# Nanobody variants against a hydrogenase maturation protease

The target is a hydrogenase maturation protease from Cyanobacteriota.

Target sequence: MNSNISPILQTQNKSFIVIGYGNDLRSDDGIGPRVAAEVEAWRMPNVKSLAVHQLTPEIADTIKDVYGVIFVDACQLPDVQEVQVLTIEPEETGKSMTHNVDPRSLLALSQTLYNSHPHAWCINVPAINFEMGETLSPIAETGVSQALEKINFILRQQTDLHEI

Starting nanobody, numbered sequentially along the chain: EVQLVESGGGLVKPGGSLRLSCAASGFTFSLWNMAWFRQAPGKEREFVSAIDQDGDTDYARSVKGRFTISRDNAKNSLYLQMNSLRAEDTAVYYCAARLGGIEQFRGGFASYWGQGTLVTVSS

Co-folded model of the target and the binder:
């Protein structure tokens, strides 16, 4: 009888946090914070968002209890024309944390401090203008829409597999 | 560049009909929820109707039964058929797009907005 209906069937919410980072006073470097703000406006109970100027070690504590973390950042590669989505793993043991914290080092720190890390994705959004300013370029605006589509796809894919 | 461009506005007599269109570009139209809003002179922008990616619709009480929202994913276009128009329907009509829940349009939340098309209902 145990094969038909799980006696422990219950709603399990896979929780996510979207962390958009960059300096929103530097034009396209504001892509990350912009994406985080848009996700916050989705009002999804299992999805949190965080907009920051830069990643810091304290974020390892923020992500320790979520199922998944999605990092969003501007990418200054002139030949990259579309949003890239990468799954990432913790940085290899033995690497020291630098002045510039990155997503893989945060996952490694979470593993070291809490003996666990969430599933993780990086979304790299093409950007062309990093001058002082608060306005995104047209290419960056398209990148924001693409990043939102990728985030929505990740969330739906993982949520559809969430039910037991 | 993301663009939402409305068209089809104009002058119409009470009881008449108009069909608004919104051409979308810069995103994958079939994945997005779409809506119409309107703003009458001196008033706040208000929700009119929405349609999600699966074709499910929502209507403001004031337009239900008179207005029909539809979408054509092949043409990246959103439509609003407005019948039995009244003077109170006079407004600038805006196309809007969002991901997530369609119900959030009622709170006025959208990622992208068009420039608007004017509808005037006058005798």

All structures and binding changes here come from computed predictions of each variant's interface, not from measurement.

1. What does Ser111Lys, in the binder's CDR3 loop, do to the starting design? It is predicted to diminish binding. Serine hydrogen-bonds to target Glu38, whereas the lysine variant cannot be placed on the target with confidence. Lysine complements glutamate in charge, but it may be too long for a spot that a short hydroxyl side chain already reaches. The start remains the working design.

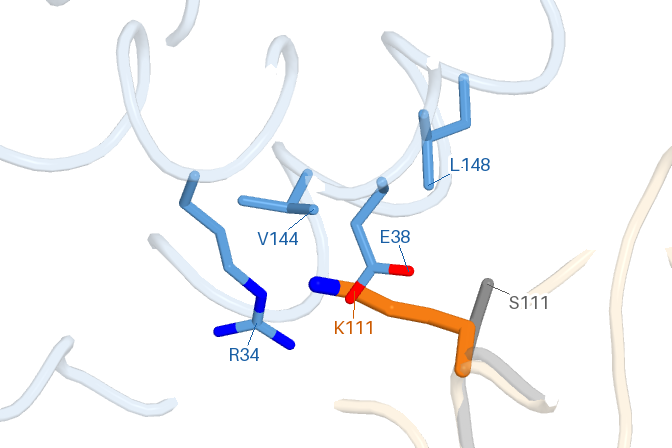
Ser111Lys overlaid on the earlier pose, with the old side chain gray, the new one orange and target Arg34, Glu38, Val144 and Leu148 blue. Only one of the repeated predictions is pictured each time, with dashes for its possible hydrogen bonds; the discussion ignores those that don't recur across predictions.

2. How does Phe109Arg, also in CDR3, fare? Predicted binding is stronger, and this variant becomes the working design. Phenylalanine only grazes target Arg43, and arginine puts a positive charge close to that same residue. Like charges ordinarily repel, so the contacts do not explain the gain.

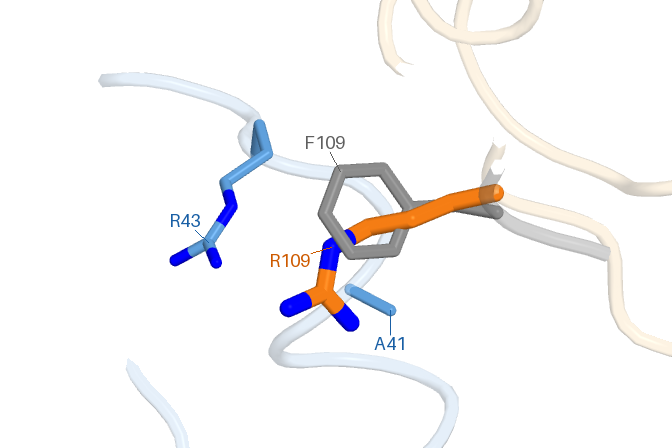
Phe109Arg beside target Ala41 and Arg43.

3. What follows from Arg98Leu in CDR3? Predicted binding is about the same, so the working design keeps Arg98. A hydrogen bond to the backbone of target Ala41 gives way to slight contact with target Trp42. Either that bond is worth little, or the new nonpolar contact roughly makes up for it.

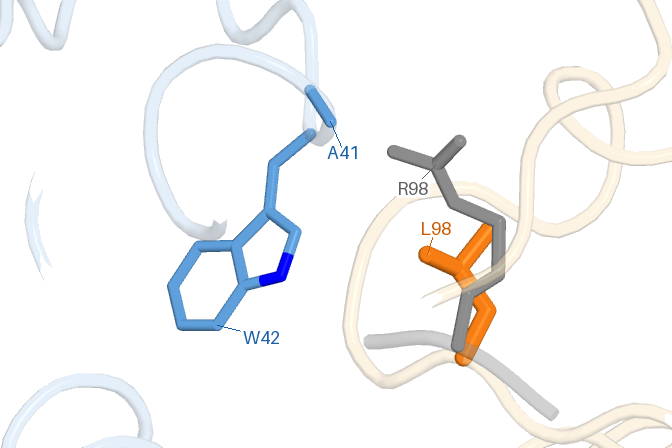
Arg98Leu with target Ala41 and Trp42.

4. What is the effect of Gln53Leu in CDR2? The variant is expected to be a weaker binder and is set aside. Glutamine lightly brushes target Asn152 and Arg156, while leucine finds no consistent partner. A polar amide plausibly suits these polar neighbors better than a hydrocarbon does, though such faint contacts are thin evidence.

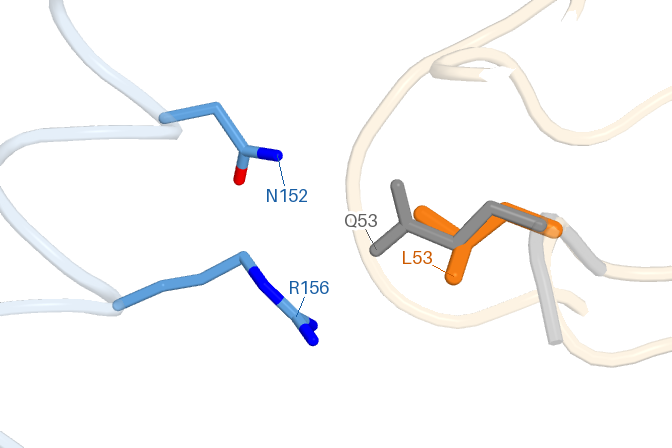
Gln53Leu shown with target Asn152 and Arg156.

5. What happens with Leu99Ala in CDR3? Predicted binding is weaker, and Leu99 stays. Leucine nestles against target Trp42, Leu148, Glu149 and Asn152; with alanine, the modelled arrangement of the complex becomes uncertain. A lone methyl group probably cannot cover the nonpolar surface offered by the target's tryptophan and leucine.

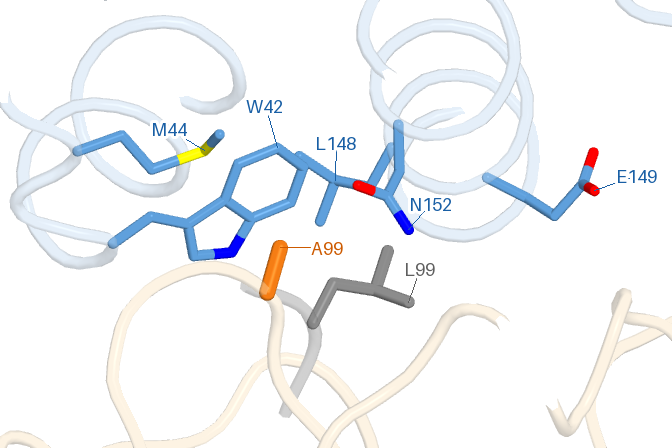
Leu99Ala among target Trp42, Met44, Leu148, Glu149 and Asn152.

6. How does Leu99Asn compare with the working design? It is predicted to diminish binding greatly and is not kept. Leucine's fit against target Trp42, Leu148 and their neighbors gives way to an unreliable placement. Asparagine is close to leucine in size but polar, so together with alanine it suggests that this position needs both bulk and hydrophobicity.

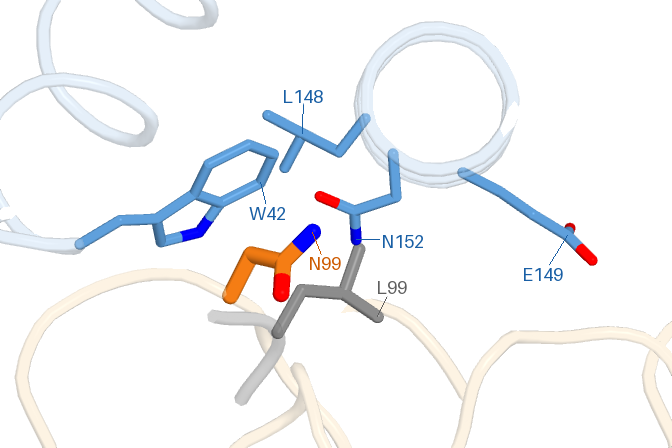
Leu99Asn with target Trp42, Leu148, Glu149 and Asn152.

7. What does Gln53Ile do in CDR2? This variant is expected to be a much weaker binder, so Gln53 remains. Glutamine sits just within reach of target Asn152 and Arg156, while the isoleucine variant has no dependable docking. Both hydrophobic replacements thus fall short of the amide. Isoleucine's branching near the backbone might also strain the loop, but the contacts do not account for so large a drop.

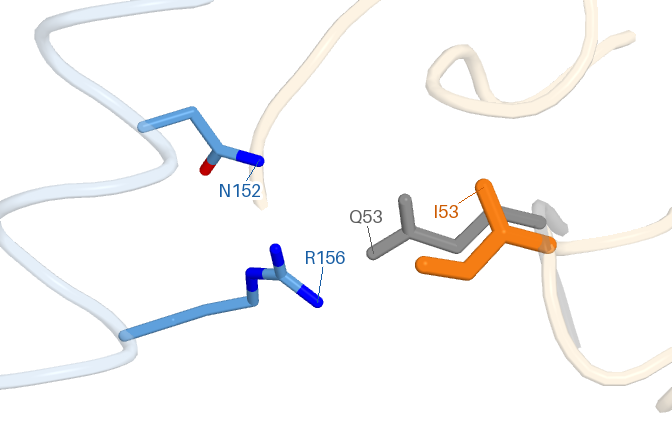
Gln53Ile shown with target Asn152 and Arg156.

8. What comes of Arg98Met in CDR3? The substitution is predicted to boost binding and enters the working design. Methionine gives up the hydrogen bond to the backbone of target Ala41 and only skims Ala41 and Trp42. Elsewhere, binder Glu1 gains contact with target Pro138, and binder Gln104 with target Trp42. Since leucine brings no gain here, removing the charge seems insufficient; methionine's flexible, unbranched chain may let the surrounding interface settle.

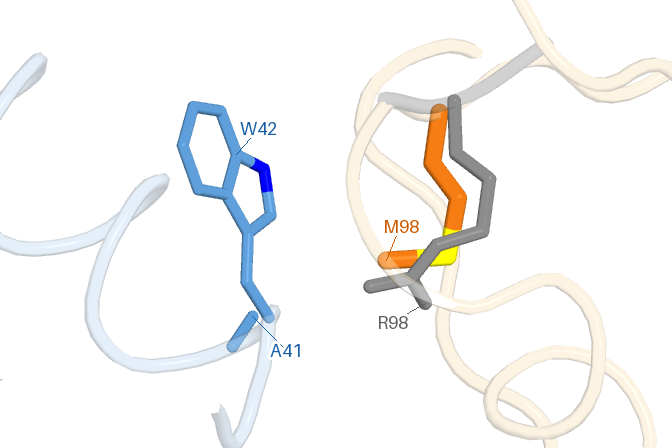
Arg98Met beside target Ala41 and Trp42.

9. How does the design respond to Arg109Ile in CDR3? Predicted binding is stronger, and Ile109 is carried forward alongside Met98. The positive charge near target Arg43 disappears, and isoleucine makes glancing contact with target Ala41. Relief of repulsion is a reasonable inference for this step. Charge cannot be the whole story, however, because neutral phenylalanine fares worse than arginine, so shape may matter too.

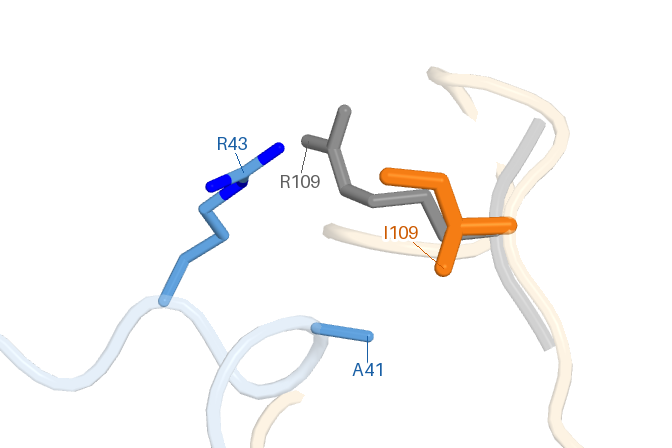
Arg109Ile with target Ala41 and Arg43.

10. What results from Gln104Trp in CDR3? Predicted binding is far weaker, and the working design retains glutamine. Both side chains lie against target Trp42 and Arg43, and tryptophan adds a hydrogen bond to the Trp42 backbone. Meanwhile, binder Trp32 loses its contact with target Leu148. The bulky ring may shift the binder's seating, although these contacts do not settle the cause. An added local bond does not guarantee a better interface.

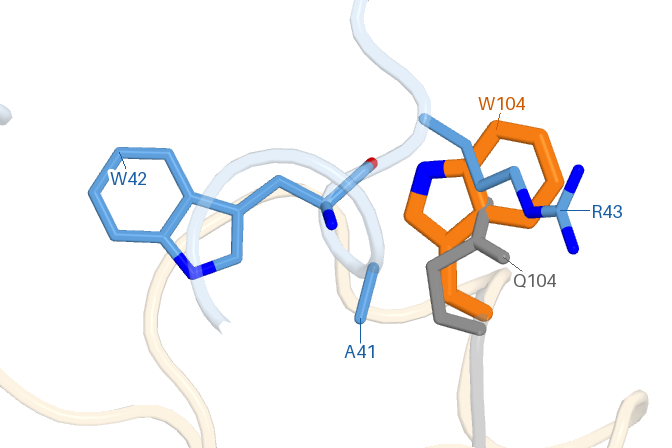
Gln104Trp next to target Ala41, Trp42 and Arg43.

11. What does Trp32Tyr, in CDR1, change? It is predicted to diminish binding sharply and is dropped. Tryptophan rests against target Ser145, Leu148 and Glu149 and hydrogen-bonds to Glu149, whereas the tyrosine variant has no well-defined position on the target. Tyrosine is also an aromatic hydrogen-bond donor, but its smaller ring and differently placed donor probably cannot reproduce that fit.

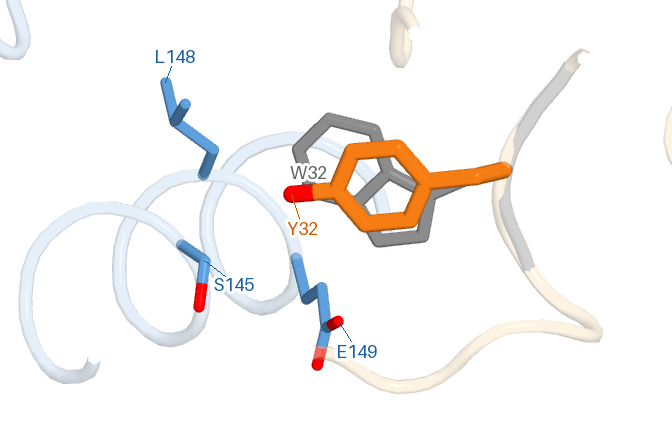
Trp32Tyr overlaid on the earlier pose, with target Ser145, Leu148 and Glu149.

12. How does Phe27Thr in CDR1 turn out? The variant is expected to be a much weaker binder, so Phe27 stays. Phenylalanine has only marginal contact with target Ser145 and Glu149, and threonine still grazes Glu149. Other binder residues lose more: Glu1 its backbone hydrogen bond with target Pro138, Gly26 its backbone hydrogen bond to target Ser145, and Trp32 its packing against Ser145. The phenyl ring likely supports the loop shape that positions these residues.

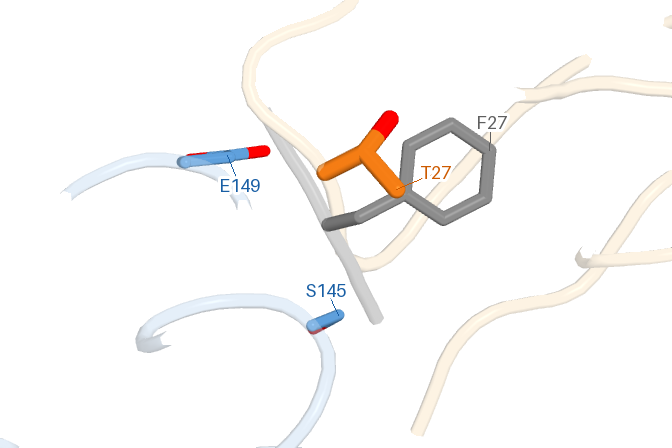
Phe27Thr with target Ser145 and Glu149.

13. What about Ser111Thr in CDR3? Predicted binding is essentially unchanged, and the working design keeps serine. Threonine preserves the hydrogen bond to target Glu38 and adds packing against it, while binder Trp32 loses contact with target Leu148. Set beside the lysine result, this suggests that a small hydroxyl side chain suits the site, with no net benefit from an extra methyl group.

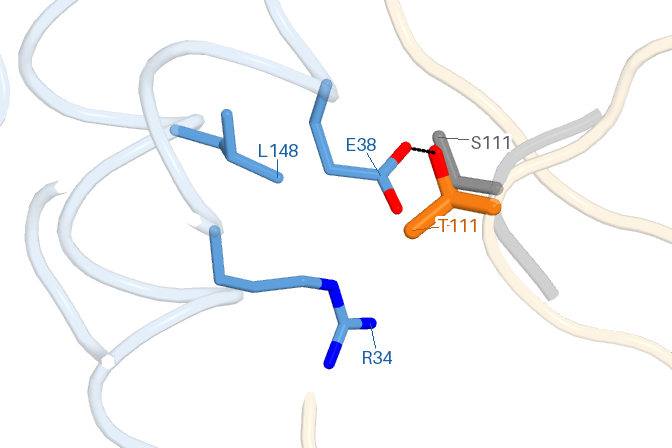
Ser111Thr with target Arg34, Glu38 and Leu148.

14. What is the effect of Leu31Lys in CDR1? Predicted binding is much weaker, and leucine is retained. Leu31 leans on target Glu149, but with lysine no trustworthy arrangement emerges. A salt bridge looks possible on paper, yet Glu149 already has hydrogen-bond partners in binder Thr28 and Trp32. Leucine may shelter those bonds from water better than a mobile, charged chain can.

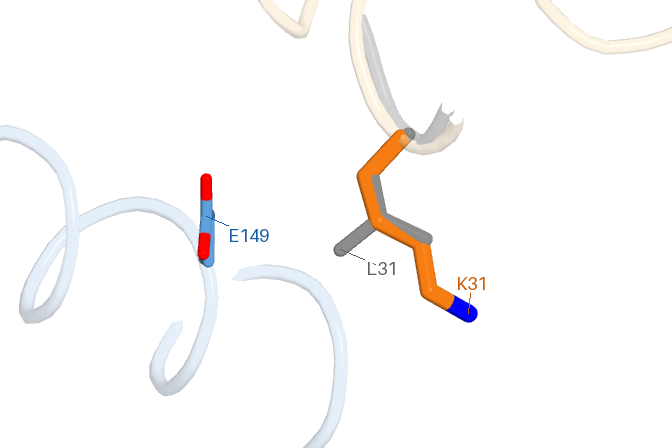
Leu31Lys overlaid on the earlier pose, with target Glu149.

15. What happens when Met98Arg restores the starting residue at this CDR3 position? The reversal is predicted to diminish binding greatly, so Met98 stays. Arginine trades methionine's light contact with target Ala41 and Trp42 for the hydrogen bond to the Ala41 backbone. However, binder Glu1 loses its backbone hydrogen bond with target Pro138, and binder Gln104 no longer lies against Trp42. This mirrors variant 8 and supports an indirect role for methionine.

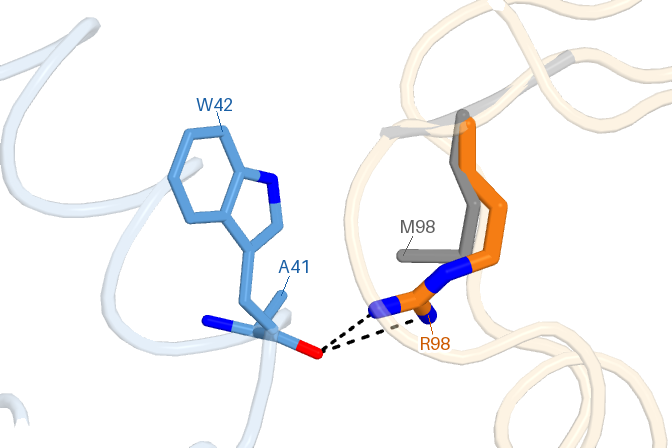
Met98Arg beside target Ala41 and Trp42.

16. How does Trp32Lys in CDR1 fare? A far weaker binder is expected, and the working design is unchanged. Tryptophan spans target Ser145, Leu148 and Glu149, while the lysine variant's placement is uncertain. Lysine could in principle pair with Glu149, but charge apparently cannot replace a broad, rigid ring lying along the helix.

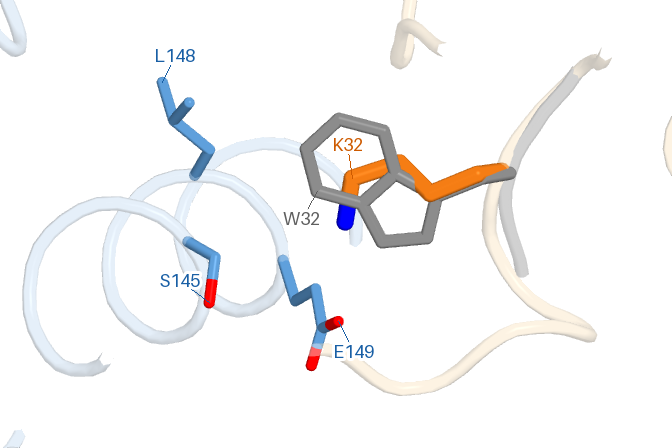
Trp32Lys superimposed on the earlier pose, with target Ser145, Leu148 and Glu149.

17. What does Trp32His do at the same position? Predicted binding is far weaker, so Trp32 is kept. The complex is too uncertain to show any replacement for tryptophan's packing or its hydrogen bond to target Glu149. Histidine offers a ring NH but much less surface. All three replacements point to a need for the indole's size and donor geometry together.

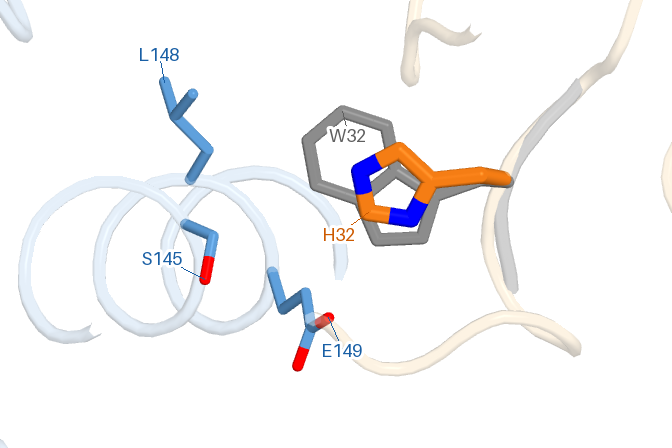
Trp32His superimposed on the earlier pose, with target Ser145, Leu148 and Glu149.

18. What follows from Gly100Ile in CDR3? It is predicted to boost binding and joins the working design. Glycine has no lasting target contact, whereas isoleucine fits against target Trp42, Met44 and Asn152. Binder Val2 also gains contact with target Glu141, Met98 settles against target Ala41, and Gln104 hydrogen-bonds to the Ala41 backbone. In exchange, binder Glu1 loses its backbone bond with target Pro138, Trp32 its contact with target Leu148, and Gln104 its contact with Trp42. Covering more nonpolar surface plausibly helps outweigh these losses.

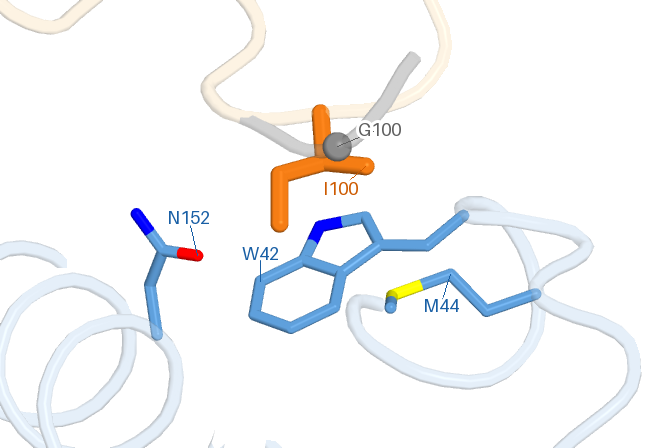
Gly100Ile with target Trp42, Met44 and Asn152.

The best design overall is variant 18, which differs from the start by Arg98Met, Gly100Ile and Phe109Ile. It is expected to be a much stronger binder than the start, and its interface is modelled with confidence.

Final sequence: EVQLVESGGGLVKPGGSLRLSCAASGFTFSLWNMAWFRQAPGKEREFVSAIDQDGDTDYARSVKGRFTISRDNAKNSLYLQMNSLRAEDTAVYYCAAMLIGIEQFRGGIASYWGQGTLVTVSS

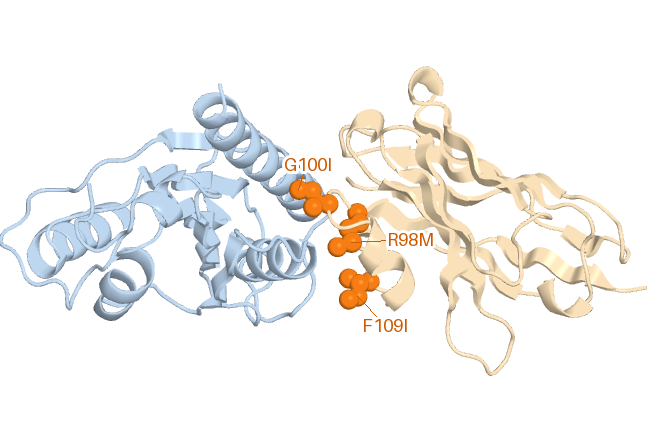
The whole final complex, with the target pale blue, the binder pale orange and the side chains of Met98, Ile100 and Ile109 as orange spheres.

What does this target want from a binder? Along the target helix bearing Ser145 and Glu149, the predictions favor binder Trp32 for packing and hydrogen bonding, nonpolar Leu31 beside it, and Phe27 as a likely loop support. Binder Glu1, Gly26, Thr28 and Tyr112 add hydrogen bonds to this helix, though no substitution tests them.

Around target Ala41, Trp42, Met44 and Leu148, the predictions favor hydrophobic CDR3 side chains: methionine at 98, leucine at 99 and isoleucine at 100. They also favor serine or threonine at binder position 111 facing target Glu38, isoleucine over arginine or phenylalanine at 109, and polar glutamine at 53 and 104.

The changes to avoid in the binder, by these predictions, are lysine at 31, 32 or 111 despite the nearby target glutamates, smaller rings at 32, threonine at 27, a small or polar residue at 99, branched hydrocarbons at 53, arginine at 98 and tryptophan at 104.